Editing a minibinder against sarcosine oxidase subunit gamma

The target is sarcosine oxidase subunit gamma from an Oceanospirillaceae bacterium.

Target sequence: MASALEQHFAMPQVFAAVSINEVAATKMWQLEGFASVEAQVAKLTNMAVPSAGKFTEAGDQRVVWQGKDRYFWLTDVTNVDSAEDFFATDQSQGKTQLQVSGADARALLARGIPVELDDAAFAVGDINMTHINHIGVSVMRLADVDEQPVFELWVMRGFAVSLMEFLTASAATLR

Starting binder: SVADLLRSFMDRLDFSEEERRALEEALEYYDRRYPGEDAKFFRAVMSNVEMVDPENEDLYDEYEEEFRRSQ

Co-folded model of the target and the binder:
């Protein structure tokens, strides 16, 4: 399926001190169950399962906490079996992934996000499910690139254009 | 149907027109993606509902109970 942004934005969108780019995992698996799923997630992914408000990474894979007994797994694994108390659903086509990076990444995001973004409050490996400009997002603090901060945003496909319009308009005013 | 149940859940929430449109798009996608797999369909759509409005955990638990009873 084509990106929701493909016919609306060239990527990346680059400003003096911030870049906004669309990225994608091969697959984004929603993993959840009716009770504690941590053991099943650990066994399936062979990764450390993050605590609340965190994500873990191994190679090109990521496991992201997404609420009580719910995780997203970024991986190139194309088939995951569900079980009676453990559900795997493919969310790859329903979400858009954006990365916001650069010296002014926090200043840009702070225009719409009510959550404190300084590293003391939002460290590398942290995730928050919040809103940016009234649009529901998951925000992740990724490791720095070239000593500059990197954040990744997940948004419903249906809001991807609206989010990009907000981000690019906001970035243009940062100079 | 599960689609009708999900729409009734969305009607109970105070979504903007834009939010409701985005959720309806997601519902239509997952209905086609998971034909005959009602639990996967339900959970995929509800993940998106909760993303739009994350503050209603108790209500979402009630929706899950209602879904399970409909099975």
């Amino acid at each position: 399926m084509a990106s929701a942004l493909e016919q609306h934005f060239a990527m990346p969108q680059v400003f003096a001190a911030v870049s906004i780019n669309e990225v994608a995992a091969t697959k984004m698996w929603q993993l959840e169950g009716f009770a504690s799923v941590e053991a099943q997630v650990a066994k399936l992914t062979n990764m450390a399962v993050p605590s609340a408000g965190k994500f873990t990474e191994a190679g090109d894979q990521r496991v992201v906490w997404q609420g009580k007994d719910r995780y997203f797994w970024l991986t190139d694994v194309t088939n995951v079996d569900s079980a009676e108390d453990f559900f795997a659903t493919d969310q790859s086509q329903g979400k858009t992934q954006l990365q916001v990076s650069g010296a002014d990444a926090r200043a840009l995001l702070a225009r719409g996000i009510p959550v404190e973004l300084d590293d003391a409050a939002f460290a590398v490996g942290d995730i928050n499910m919040t809103h940016i400009n009234h649009i529901g997002v998951s925000v992740m603090r990724l490791a720095d690139v070239d000593e500059q901060p990197v954040f990744e945003l997940w948004v419903m496909r249906g809001f991807a254009v609206s989010l990009m319009e907000f981000l690019t308009a906001s970035a243009a005013t940062l100079r | 149907s599960v689609a009708d149940l999900l729409r009734s859940f969305m009607d109970r929430l105070d979504f903007s027109e834009e939010e409701r449109r985005a959720l309806e798009e997601a519902l239509e996608y997952y209905d086609r993606r998971y034909p005959g797999e009602d639990a996967k369909f339900f959970r995929a759509v509800m993940s998106n509902v909760e993303m739009v409005d994350p503050e209603n955990e108790d209500l979402y638990d009630e929706y899950e109970e209602e879904f399970r009873r409909s099975q």

All structures and binding effects here are computed predictions, not experimental measurements.

The predicted verdict on Y30L/M51L is greatly reduced binding. In the parent, the starting binder, Tyr30 on helix 2 hydrogen-bonds to target Gln91, while Met51 on helix 3 nestles against target Lys95, Trp154, Val155 and Met156. Leucine cannot make that hydrogen bond, but the variant has no reliable pose, and neither edit can be singled out.

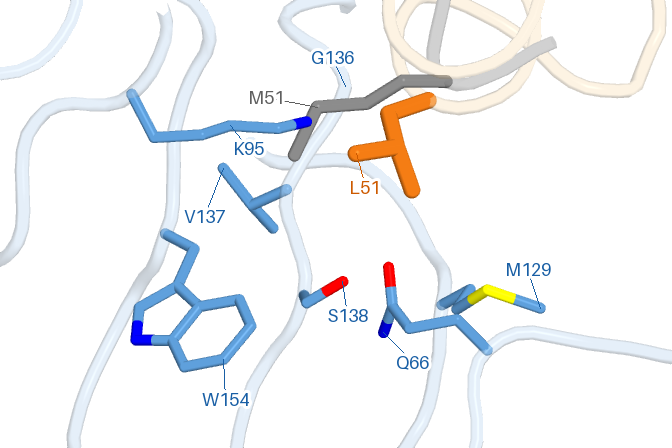
M51L near target Lys95 and Trp154, with the old side chain gray, the new one orange and target residues blue. In every panel, a dashed line is a polar contact in that particular model; some don't hold up in repeat predictions, and the text doesn't count them.

A22G/E25R leaves the binder a much weaker one in the prediction, with no settled placement. On helix 2, the parent's Ala22 rests against target Met156 and Phe159, while Glu25 has no lasting partner. Glycine removes a methyl group and tends to destabilize helices, though the charge reversal could also contribute.

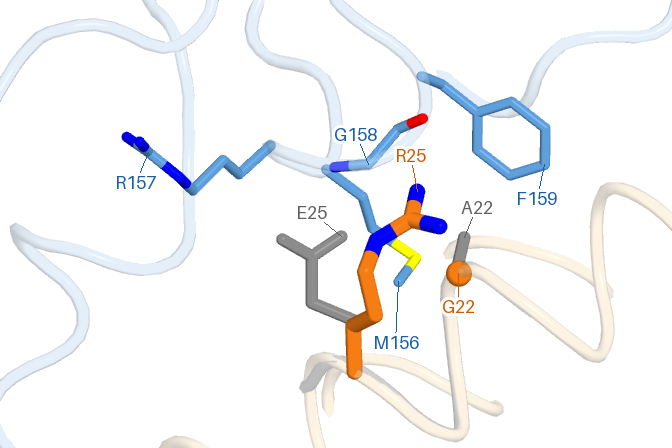
A22G/E25R overlaid on the parent's pose, near target Met156 and Phe159.

With N48Q/E64N, the binder's modelled hold on the target loosens. Asn48 on helix 3 hydrogen-bonds to target Lys95; the longer glutamine bonds to target Gln91 instead, still touching Met156. On helix 4, Asn64 gives up the contact Glu64 has with target Phe34. Either loss might matter.

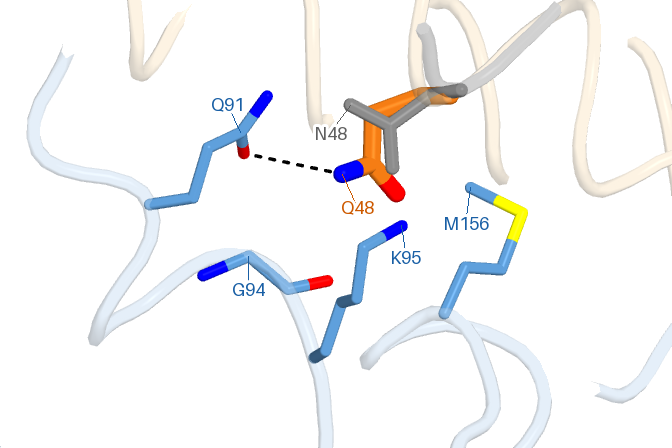
N48Q with target Gln91, Gly94, Lys95 and Met156.

The computed verdict on Y34K/M51W is sharply reduced binding, with the pose left uncertain. The parent's loop residue Tyr34 lies against target Thr89 and hydrogen-bonds to the backbone of Asp90. Lysine lacks its ring and hydroxyl, and a rigid tryptophan may crowd the space that flexible Met51 fills.

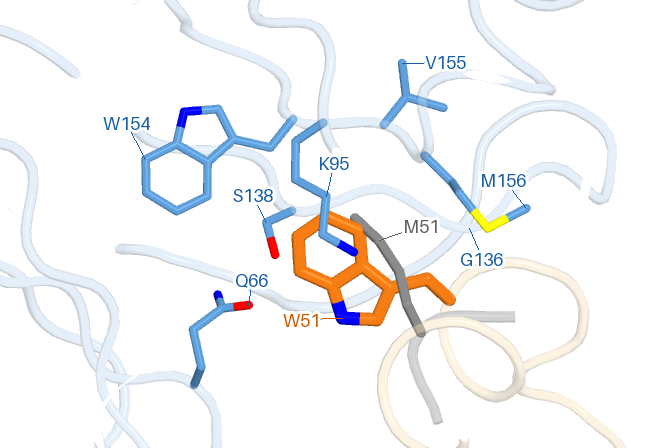
M51W near target Lys95, Trp154 and Met156.

R43K/M51K is predicted to make a weaker binder, and no dependable pose emerges. The parent's Arg43, on helix 3, forms a salt bridge with target Glu32 and touches Phe34 and Phe87. Lysine keeps the charge but loses the flat guanidinium group, while Lys51 would bring a positive charge toward hydrophobic residues and target Lys95.

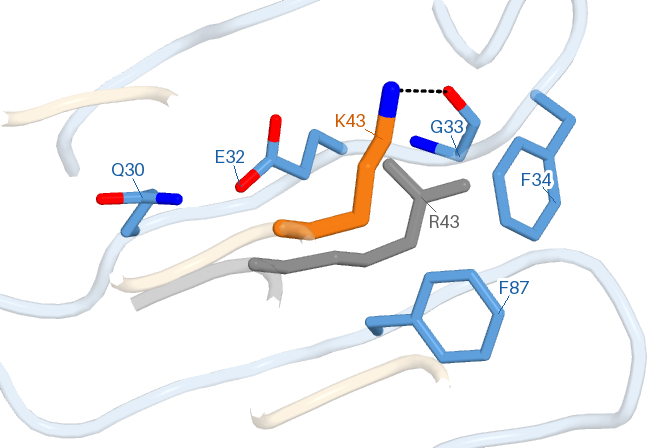
R43K near target Gln30, Glu32, Phe34 and Phe87.

With E19I/L23Y, the predicted hold loosens greatly. On the parent's helix 2, Glu19 leans against target Phe159 and Leu23 against Met156. Isoleucine is less suited to helices and tyrosine may be too bulky, but without a trustworthy pose these remain guesses.

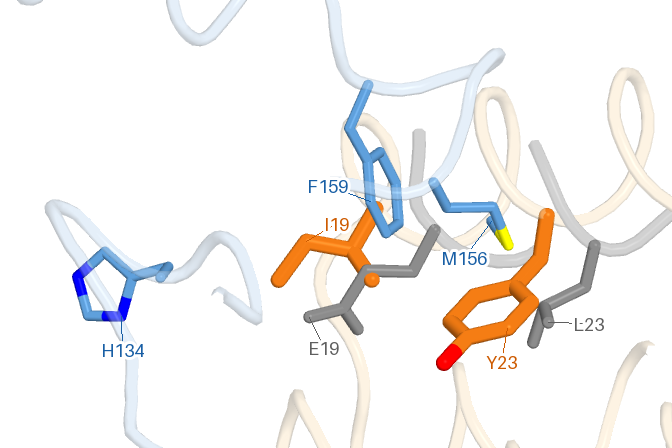
E19I/L23Y near target His134, Met156 and Phe159.

The predicted verdict on R33F/K40Q is essentially unchanged binding. On helix 2, Phe33 replaces a salt bridge to target Asp90 with simple packing. On helix 3, Gln40 trades contact with target Thr89 for a hydrogen bond to the Ala88 backbone. Binder Arg43 and Glu64 also lose touch with target Phe34. Neither original positive charge seems essential, and the parent is retained.

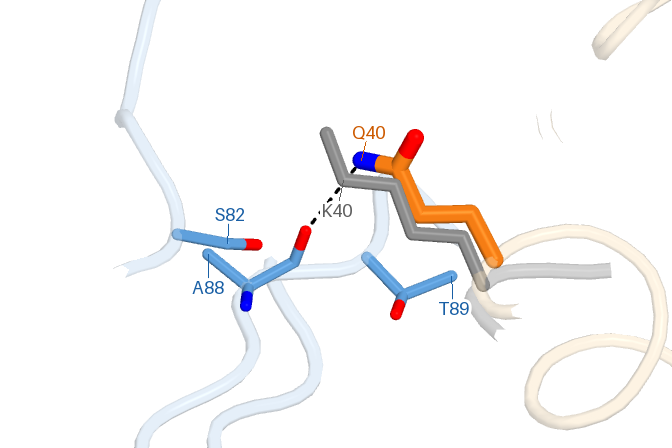
K40Q with target Ser82, Ala88 and Thr89.

E25K/Y29M leaves the binder far weaker in the model, its position unresolved. The parent's Tyr29, on helix 2, sits against target Met1 and Gln93, and methionine lacks that broad aromatic face. Glu25 has no stable contact to lose, yet reversing its charge beside target Arg157 could be unfavorable.

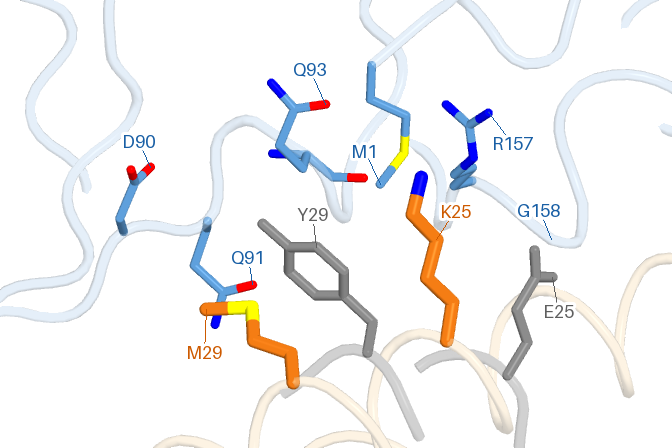
E25K/Y29M overlaid on the parent's pose, near target Met1, Gln93 and Arg157.

With E25F/Y30K, the computed hold loosens drastically, and the binder cannot be placed with confidence. Lys30 removes the ring and hydroxyl with which Tyr30 meets target Gln91. Phe25 also removes a negative charge, so the cause is ambiguous.

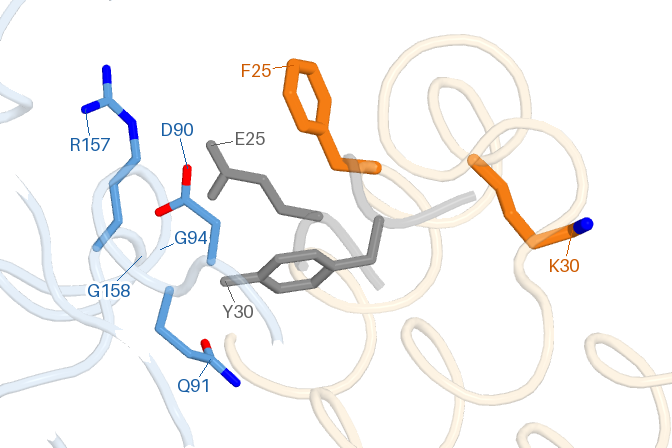
E25F/Y30K overlaid on the parent's pose, near target Gln91 and Arg157.

The modelled verdict on Y29H/Y30H is much reduced binding, again without a credible pose. Histidine is aromatic but shorter than tyrosine, and may not reach target Gln93 and Gln91 in the same way. Rings alone appear insufficient for this pair.

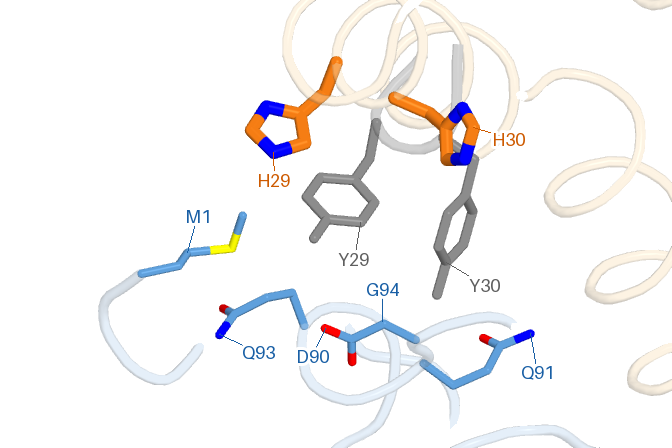
Y29H/Y30H overlaid on the parent's pose, near target Met1, Gln91 and Gln93.

A39E/N48D leaves the binder a far stronger one in the prediction. Asp48, nearly identical in shape to asparagine, turns the hydrogen bond with target Lys95 into a salt bridge and still touches Met156. Glu39, on helix 3, keeps alanine's contact with target Phe87. Elsewhere, binder Asp61 gains a salt bridge to target Lys68 and Tyr30 settles against Gln91, while binder Arg43 and Glu64 leave target Phe34. Charge pairing is a plausible explanation, although neither edit is tested alone. This variant becomes the parent.

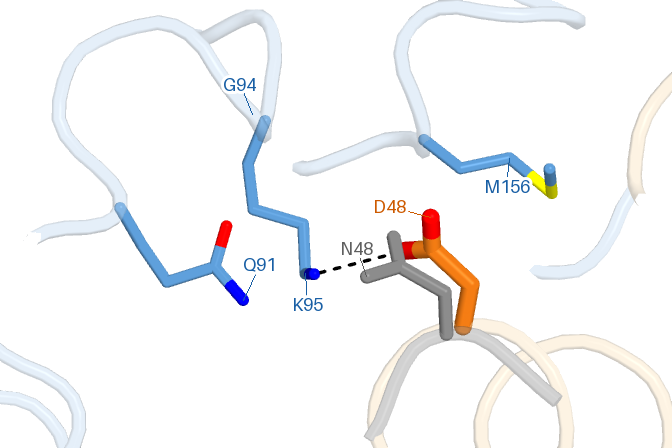
N48D with target Gln91, Gly94, Lys95 and Met156.

With R33L/K40A, the predicted hold tightens. Leu33 gives up the salt bridge to target Asp90 and only grazes Gln93, while Ala40 just brushes target Thr89. These sparser contacts do not explain the gain. However, binder Tyr29 now hydrogen-bonds to the backbone of target Gln93, and Tyr30 to Lys95, so shedding long, charged side chains may let helix 2 seat better. Both edits join the parent.

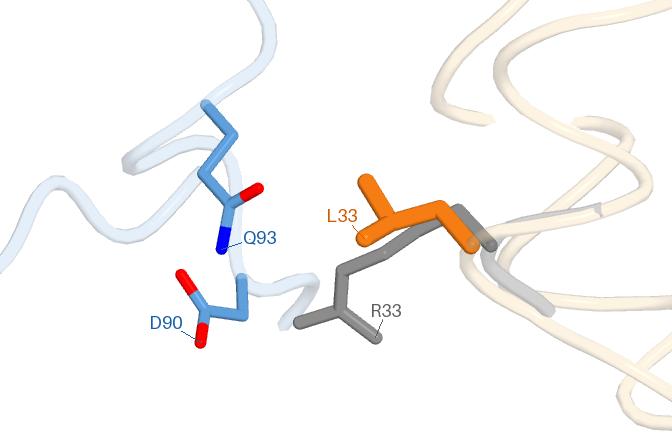
R33L with target Asp90 and Gln93.

The computed verdict on A26S/Y29F is about the same binding. On helix 2, Ser26 skims target Met156 as alanine does. Phe29 loses the hydrogen bond but still lies against target Gln93 and Arg157, suggesting that the ring matters more than the hydroxyl. Binder Ala22 also loses contact with target Met156, and Tyr30 its bond to Lys95. The parent stays.

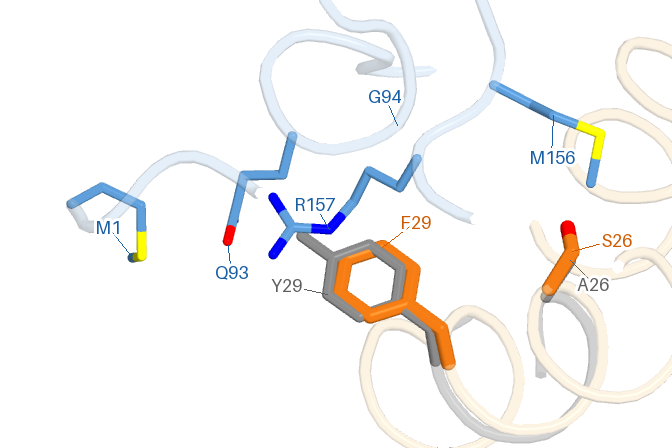
A26S/Y29F with target Gln93, Met156 and Arg157.

L23Y/Y30R is expected to leave the binder much weaker, and yields no convincing pose. The parent's Tyr30 now hydrogen-bonds to target Gln91, Lys95 and the Gly94 backbone. Arginine would put a positive charge near that lysine, while Tyr23 again adds bulk beside target Met156.

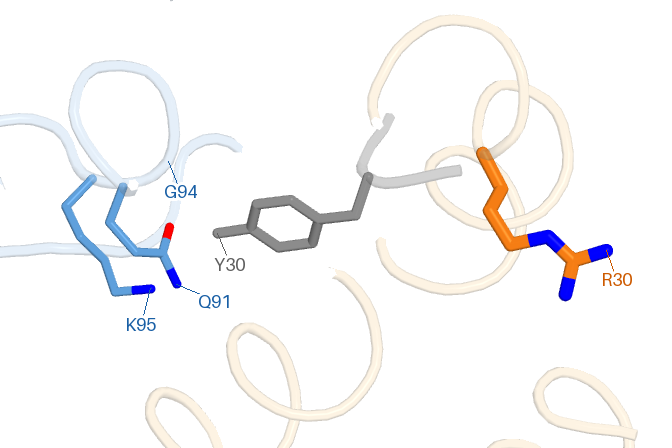
Y30R overlaid on the parent's pose, near target Gln91, Gly94 and Lys95.

With M51L/E57D, the modelled hold is largely unchanged. Leu51 stays against target Lys95, Gly136 and Val155, exchanging Trp154 and Met156 for Val137 and Ser138. On helix 4, Asp57 makes firmer contact with target Lys68 than glutamate does. Leucine is tolerated here, which casts suspicion on Y30L in the first variant, although the parent differs. Neither edit is kept.

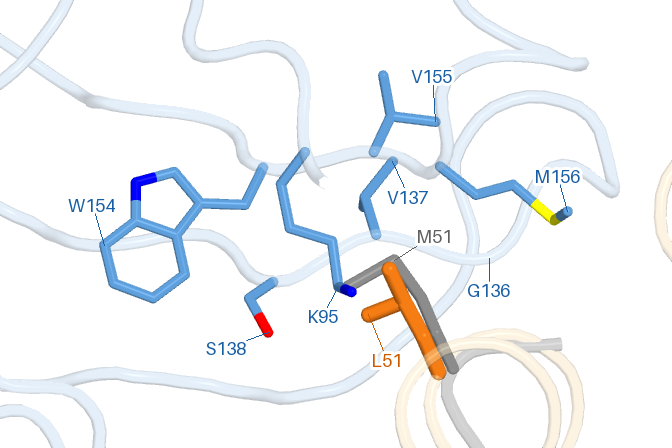
M51L with target Lys95, Gly136, Val137, Ser138 and Val155.

The predicted verdict on Y30L/V52S is severely reduced binding, with no clear placement. Leu30 cannot supply tyrosine's polar bonds to target Gln91, Gly94 and Lys95. The parent's Val52, on helix 3, bonds to target His131 through its backbone, which serine could also do in principle. That points toward Y30L without proving it.

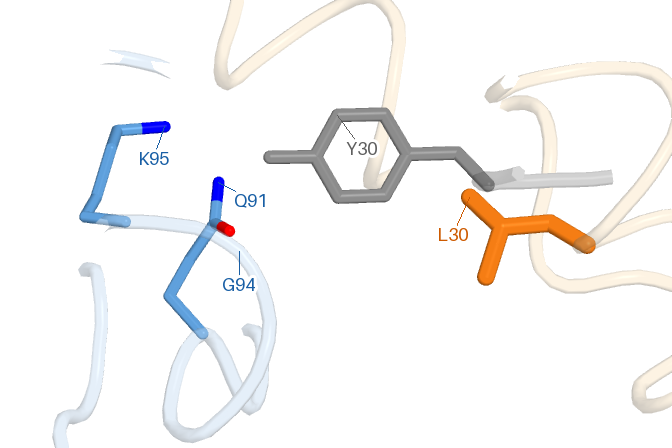
Y30L overlaid on the parent's pose, near target Gln91, Gly94 and Lys95.

The best design is R33L/A39E/K40A/N48D, with a confidently modelled interface and far stronger predicted binding than the starting binder.

Final binder: SVADLLRSFMDRLDFSEEERRALEEALEYYDRLYPGEDEAFFRAVMSDVEMVDPENEDLYDEYEEEFRRSQ

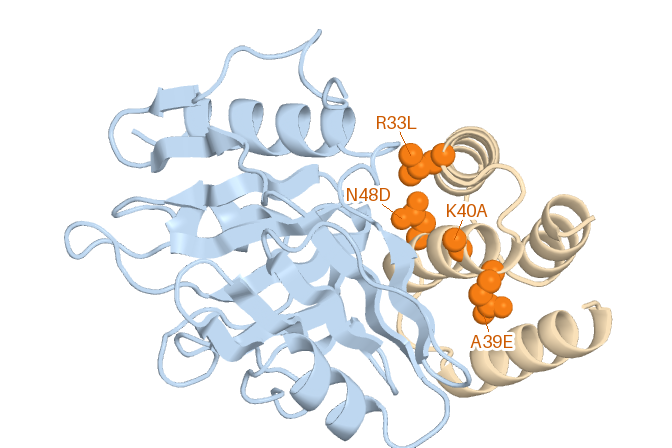
The final complex, with the target pale blue, the binder pale orange and side chains that differ from the start as orange spheres.

The predictions favor a binder that gathers around target Lys95 and Met156 with helices 2 and 3. They favor tyrosine at binder position 30, a large aromatic ring at 29, a short acidic side chain at 48, and methionine or leucine at 51. Glu39 arrives with Asp48 in the largest gain, and uncharged Leu33 and Ala40 help as a pair. Binder Ala22 and Leu23 cover target Met156, Tyr34 meets Thr89 and Asp90, and Arg43, Glu50 and Asp61 pair with target Glu32, Arg70 and Lys68, respectively.

The predictions argue against replacing binder Tyr30, Tyr34 or Arg43, and against removing the negative charge at 25. They also disfavor glycine at 22, tyrosine at 23, glutamine at 48, and tryptophan or lysine at 51. All these warnings come from paired edits, and the one for Tyr30 has the most repeated support.